# Shaping a minibinder for a SnoaL-like protein

Our target was a bacterial SnoaL-like domain-containing protein.

Target sequence: MPGIQRHPNVDLAVRYHRAVARGATGADLARFFHPDVVQREFPNALVPEGAVRDLAAILEAAERGRRVLAEQDFEVLDAVAADGRAALELRWRGTLAVPLGGLPAGHRLRARIGVFLVIRDGLIVSQHNYDCYEQPLP

Starting binder: MEEELTPEERELLREMRKGRMFVFMFNYYMMGTGPDLSEEEEAELEELNRRFTRLYLKIEEIEEAKR

Co-folded model of the target and the binder:
Amino acid sequence: MPGIQRHPNVDLAVRYHRAVARGATGADLARFFHPDVVQREFPNALVPEGAVRDLAAILEAAERGRRVLAEQDFEVLDAVAADGRAALELRWRGTLAVPLGGLPAGHRLRARIGVFLVIRDGLIVSQHNYDCYEQPLP
Amino acid sequence: MEEELTPEERELLREMRKGRMFVFMFNYYMMGTGPDLSEEEEAELEELNRRFTRLYLKIEEIEEAKR
């Protein structure tokens, strides 16, 4: 956006997703979160029951993702922020590092993602994810 | 392709195409969700994944040979 700076909470959200895409784990990922963070993934085609994660579980999921995905990226399609909140519309793409359930290493998964964040003192304290997978099954 | 698969492989292919095991494996391995599995159950899951992978690669070879 020429001549207009992005809201600090959008900048935080973008930096967070770039860190995830680069395979951040441990302290490099933890630094984005308030220690009391709750991450909620709502039911979707690949996670039918959804999931609720505290900080430890978020970090463990990142470790798992690093082992399962050879690469991933997020394209920011839209972003808004107000009142300690940020929401992003993302296009996600992940490439399997290993064969999984009949799909080979190198197979690409794609999703359209809505993510809603609550940010307190520059740290993510709530994250809600709505993940619409484009190719959830072989 | 089906002529080139054993009956056992054809049954495994039908199960693979349903996609339920992919969703389960994705949850278990990538998301860290799903039931706690015993060591024996985990070994069985890993073997099933290897069987699916071998079948996928065999199908790829069959299709490549037809080009």

Every structure and binding outcome here was computed, and none was measured.

## The binder's helices and loop

The first variant carried M16E, in binder helix 1. As long as it was included, the binder was predicted to underperform the start. A greasy side chain had become a charged one, but neither design could be placed reliably on the target, so contacts offered no explanation.

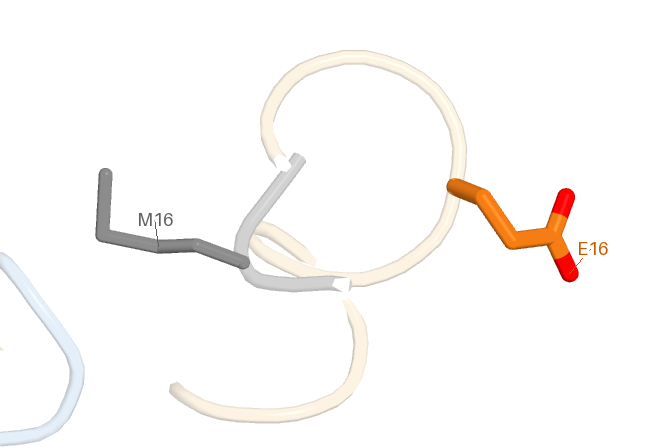
M16E with the old binder laid onto the new pose, old side chain gray and new orange, with no target residue (otherwise blue) near enough to draw. Here and below, any dashes link polar atoms that lie close in one sampled model; the text counts only contacts that most of the models share.

When we put in M30L, in helix 2, with L45A and T53V, in helix 3, predicted affinity fell. The binder's placement stayed uncertain, and we could not divide the blame among these changes.

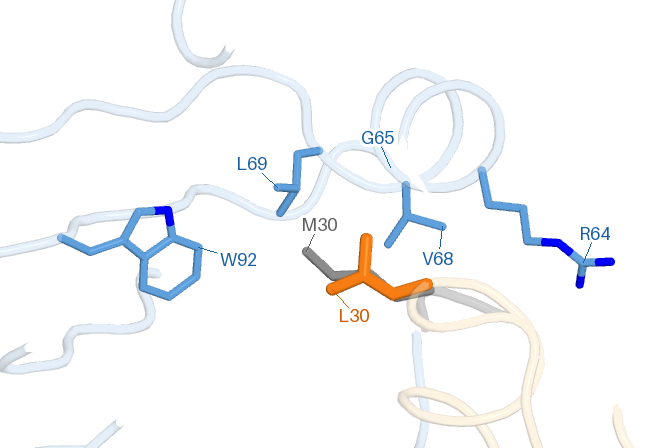
M30L beside target R64, G65, V68, L69 and W92.

Following T33S, in the binder's loop, modelled binding was essentially unaltered. Serine kept the hydroxyl and shed a methyl group. No clear binding mode emerged, and we stayed with the start.

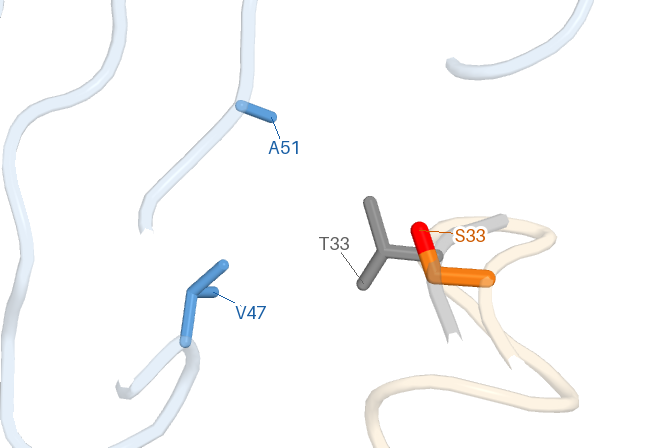
T33S beside target V47 and A51.

With F26R in helix 2, the binder was expected to trail the start. Trading an aromatic ring for a charge may have removed useful nonpolar surface, though we had no dependable contacts to check.

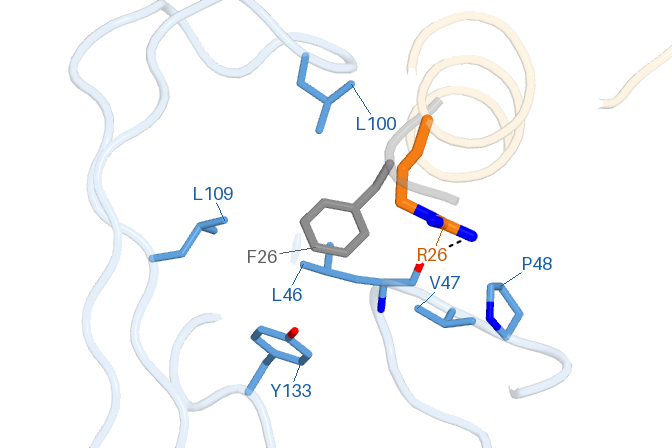
F26R among target L46, V47, P48, L100, L109 and Y133.

When we put M16T into helix 1, computed affinity fell, again without a settled placement. Both glutamate and threonine had now fared worse than methionine, suggesting a preference for something larger or greasier.

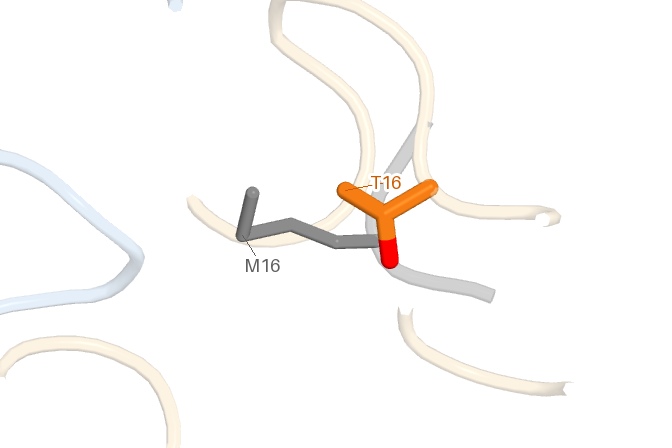
M16T with the old binder laid onto the new pose and no target residue near enough to draw.

Following N27I, in helix 2, predicted binding was reduced. Isoleucine lacks the amide that lets asparagine make side-chain hydrogen bonds, a possible cost that these uncertain structures could not confirm.

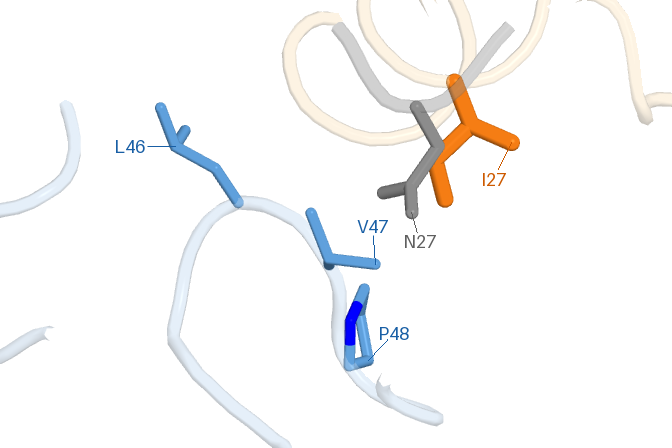
N27I beside target L46, V47 and P48.

## The target's loops around P48 and G101

With V23I in helix 2, the binder was predicted to outbind the start. We now had a well-defined complex, with I23 resting against target loop residues L46, P48 and L137. The extra carbon plausibly helped it reach this nonpolar patch. This became the best design so far.

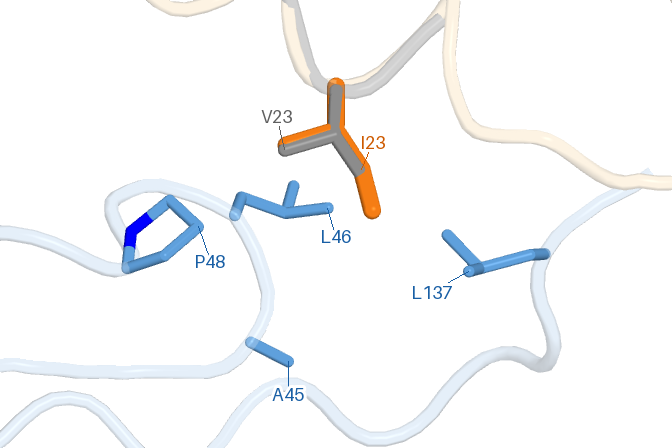
V23I among target A45, L46, P48 and L137.

When we added T53V to that design, modelled affinity fell. In helix 3, T53 had leaned on target P99; with valine, the whole placement became uncertain. The two side chains are similar in shape, so the hydroxyl may have mattered.

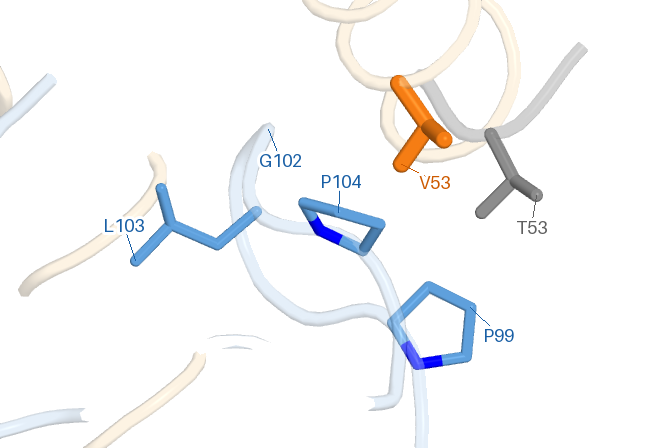
T53V beside target P99, G102, L103 and P104.

Following M21F, I23R and M30Y together, all in helix 2, computed binding was reduced. Beforehand, binder M21 had no steady partner, I23 lay on its nonpolar patch, and M30 met target V68 and L69. Afterward, no arrangement was reliable. The new charge was a reasonable suspect, but this variant did not isolate it.

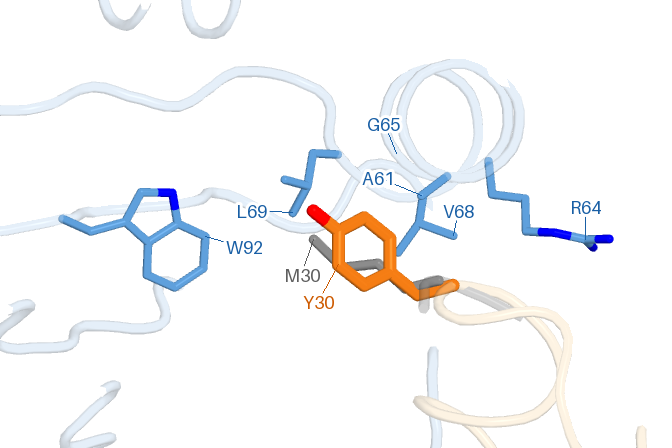
M30Y among target A61, R64, G65, V68, L69 and W92.

As long as F22W was included, the binder was expected to fall far short of the best design so far. From helix 2, F22 had nestled among target L46, L100, G101, L103 and L109. With tryptophan the binder lost its defined position, perhaps because the double ring was too bulky for this leucine-lined site.

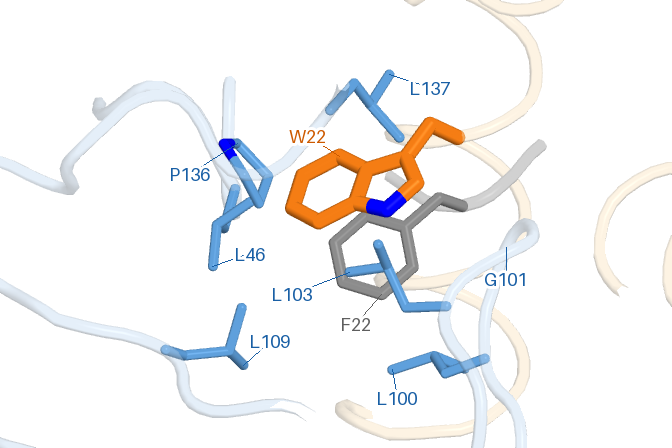
F22W among target L46, L100, G101, L103, L109, P136 and L137.

When we put in M16W, M21F and M30Y, predicted affinity rose. Binder M16 had met only target G102, whereas W16 lay against G102, L103, L137 and P138 and hydrogen-bonded to the backbone of G101. Binder F21 found target G101 too. Y30 kept the contacts with target V68 and L69, added G65, and made a backbone hydrogen bond to R64.

Elsewhere, binder M25 reached target G101, M31 made a backbone hydrogen bond to target R64, and N49 bonded to the backbone of target G102. Binder F52 and T53 let go of target G101 and P99, respectively. We carried all three changes forward.

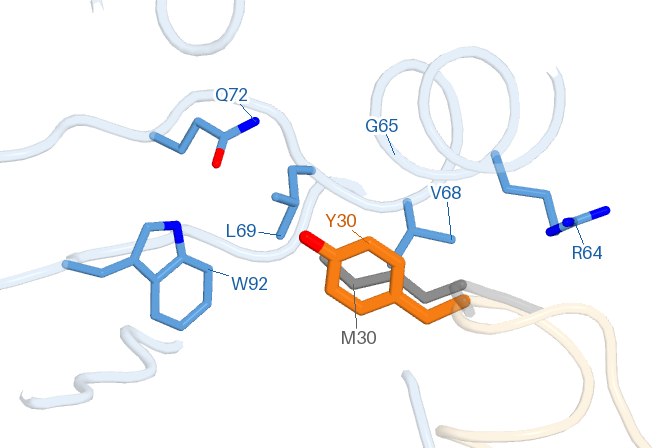
M30Y among target R64, G65, V68, L69, Q72 and W92.

Following the reversal W16M, modelled binding was sharply reduced. Methionine only grazed target P138, and the return of binder T53 to target P99 did not compensate. This isolated the value of tryptophan, which we kept. Its broad ring and hydrogen-bond donor probably suited a loop offering both nonpolar surface and exposed backbone.

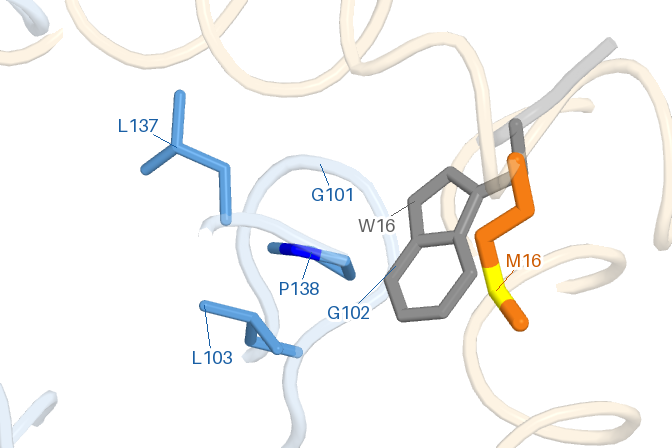
W16M beside target G101, G102, L103, L137 and P138.

## The rim near target V47 and the binder's outer surface

With T33I in its loop, the binder was predicted to outbind the best design so far by a wide margin. T33 had no lasting contact, while I33 just brushed target V47, G50 and A51, and binder F26 gained a contact with target L109. A nonpolar side chain may have suited this edge better than threonine or serine, but such light contacts hardly explained so large a gain. We kept I33.

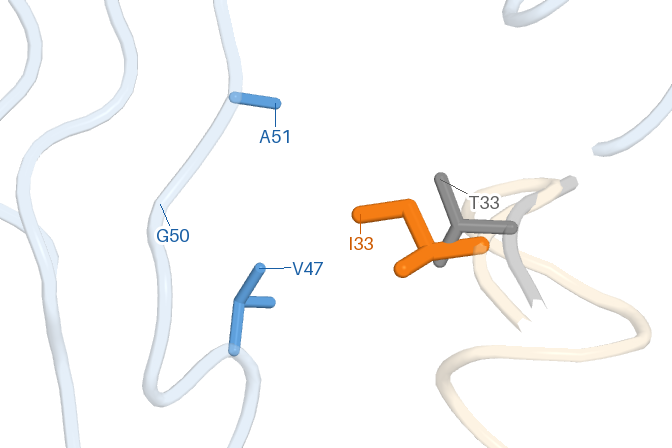
T33I beside target V47, G50 and A51.

When we put I23R alone into this new design, computed affinity fell. Isoleucine had rested on target P48, and arginine lay against L46 instead. Binder F26 lost target L109, while binder Y30 and M31 lost their backbone hydrogen bonds to target R64. A long, charged side chain on this nonpolar patch may have nudged helix 2 out of place.

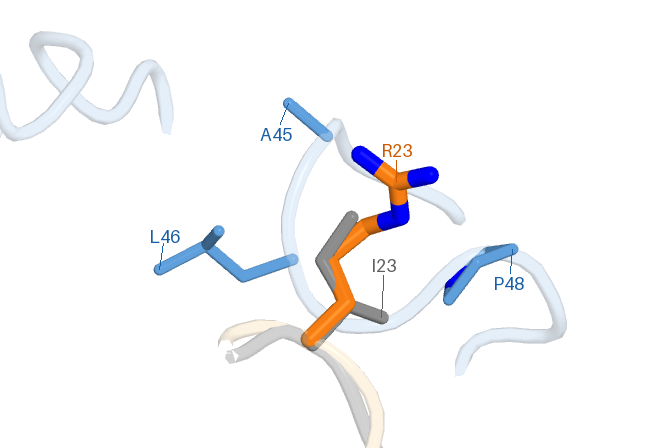
I23R beside target A45, L46 and P48.

Following I23R combined with R54K and K66Q, predicted binding was reduced relative to the best design so far. Neither helix 3 position held the target before or after. R23 met target L46 and P48, and binder F26 again lost target L109. The bonds to target R64 survived this time, so their loss could not be the whole story for arginine.

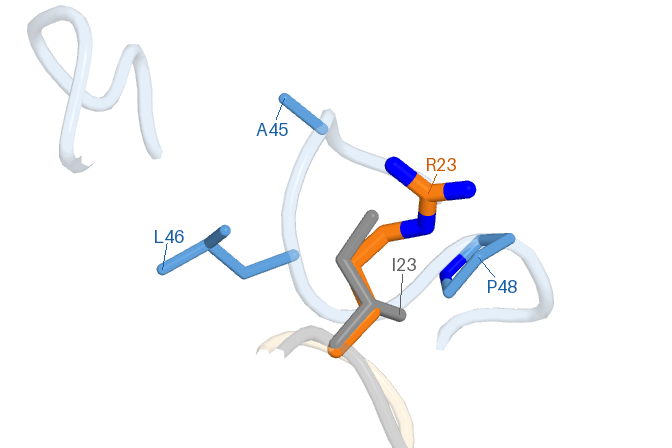
I23R in the combined variant, beside target A45, L46 and P48.

With L48K included, the binder was expected to track the best design so far closely. Neither leucine nor lysine at this helix 3 position engaged the target steadily, which probably explained why a charge was tolerated. We did not carry it forward.

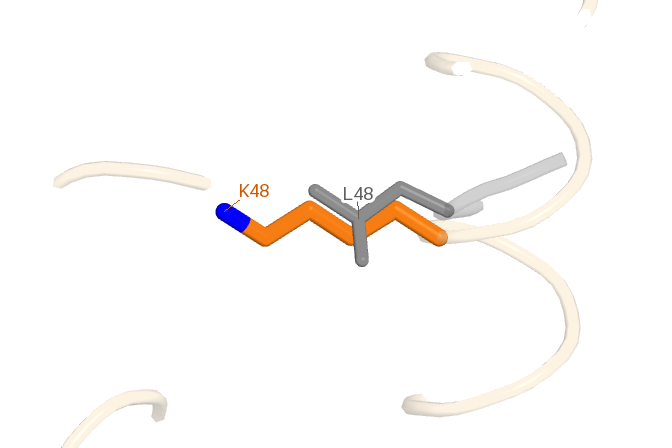
L48K, with no target residue near enough to draw.

## The contact face of helix 2

When we put in F22I, F26I and Y29V, modelled affinity fell. At binder position 22, isoleucine kept target L103 and L137 and added P138, but lost L46, L100, G101, L109 and P136. At position 26, it kept target L46 and traded V47, L109 and Y133 for L100. V29, like the tyrosine, met target L100.

Target L137 also passed from binder W16 to I23, and binder T53 lost target G102. The smaller, branched side chains probably filled the space between the target's loops less well, though no single change could be blamed.

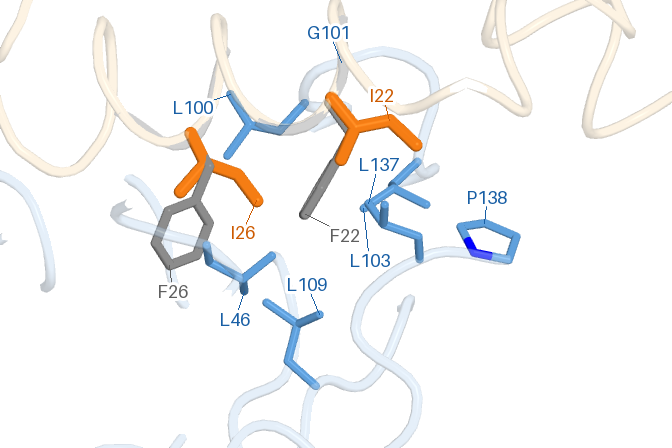
F22I and F26I among target L46, L100, G101, L103, L109, L137 and P138.

Following M25T, Y30I and M31W, predicted binding was greatly reduced. T25 gained a hydrogen bond to the backbone of target G101 but lost L100. I30 kept target V68 and reached L100, giving up G65 and L69. W31 lay against target R53 and A61, where methionine had met V47.

Both backbone hydrogen bonds to target R64 disappeared, binder W16 lost target G102, and binder F22 lost target L100 and L109. Together, the changes seemed to have shifted how the binder sat, and we kept none.

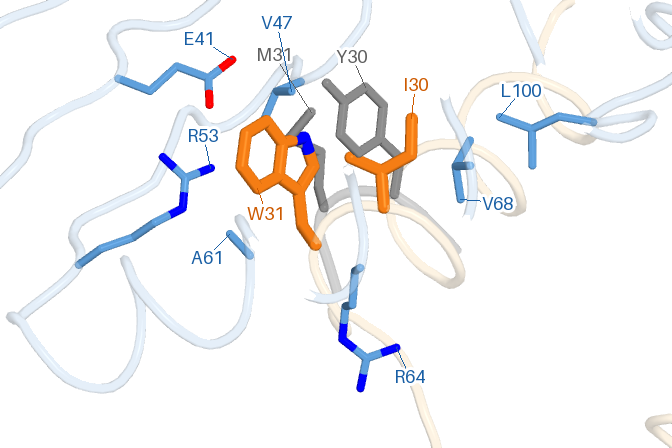
Y30I and M31W among target E41, V47, R53, A61, R64, V68 and L100.

## The whole interface

The best design overall carried M16W, M21F, V23I, M30Y and T33I. It was predicted to bind far better than the start, with a confidently modelled interface.

Final binder: MEEELTPEERELLREWRKGRFFIFMFNYYYMGIGPDLSEEEEAELEELNRRFTRLYLKIEEIEEAKR

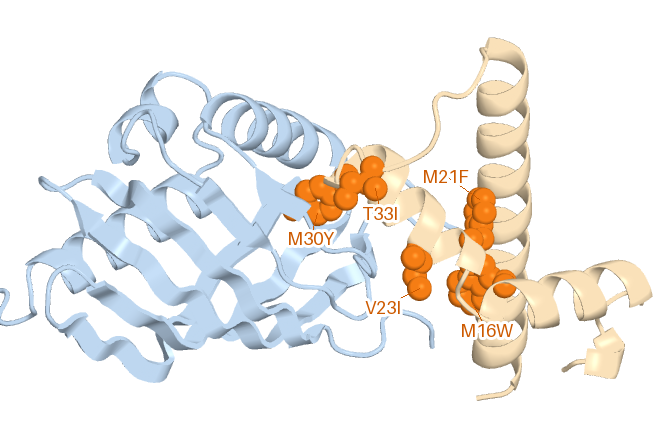
The final complex, with the target pale blue, the binder pale orange and side chains that differ from the start as orange spheres.

So what did this target want? The predictions favored aromatic side chains against its nonpolar loops: on the binder, tryptophan at 16 and phenylalanine at 22 and 26. They favored isoleucine at 23, against target P48, and at 33, near target V47. Binder F21, M25, Y29, Y30 and M31 completed that face, although none was tested alone.

Polar groups had a place too. Binder N27 hydrogen-bonded to the backbone of target L46, and N49 to that of target P99, G101 and G102, while binder T53, Y56 and L57 gathered around target P104.

The predictions disfavored arginine at binder positions 23 and 26, smaller side chains at 16, tryptophan at 22, isoleucine at 27 and valine at 53, as well as replacing several helix 2 rings at once. They favored nonpolar side chains sized to each patch, with hydrogen-bonding groups kept where the target exposed its backbone.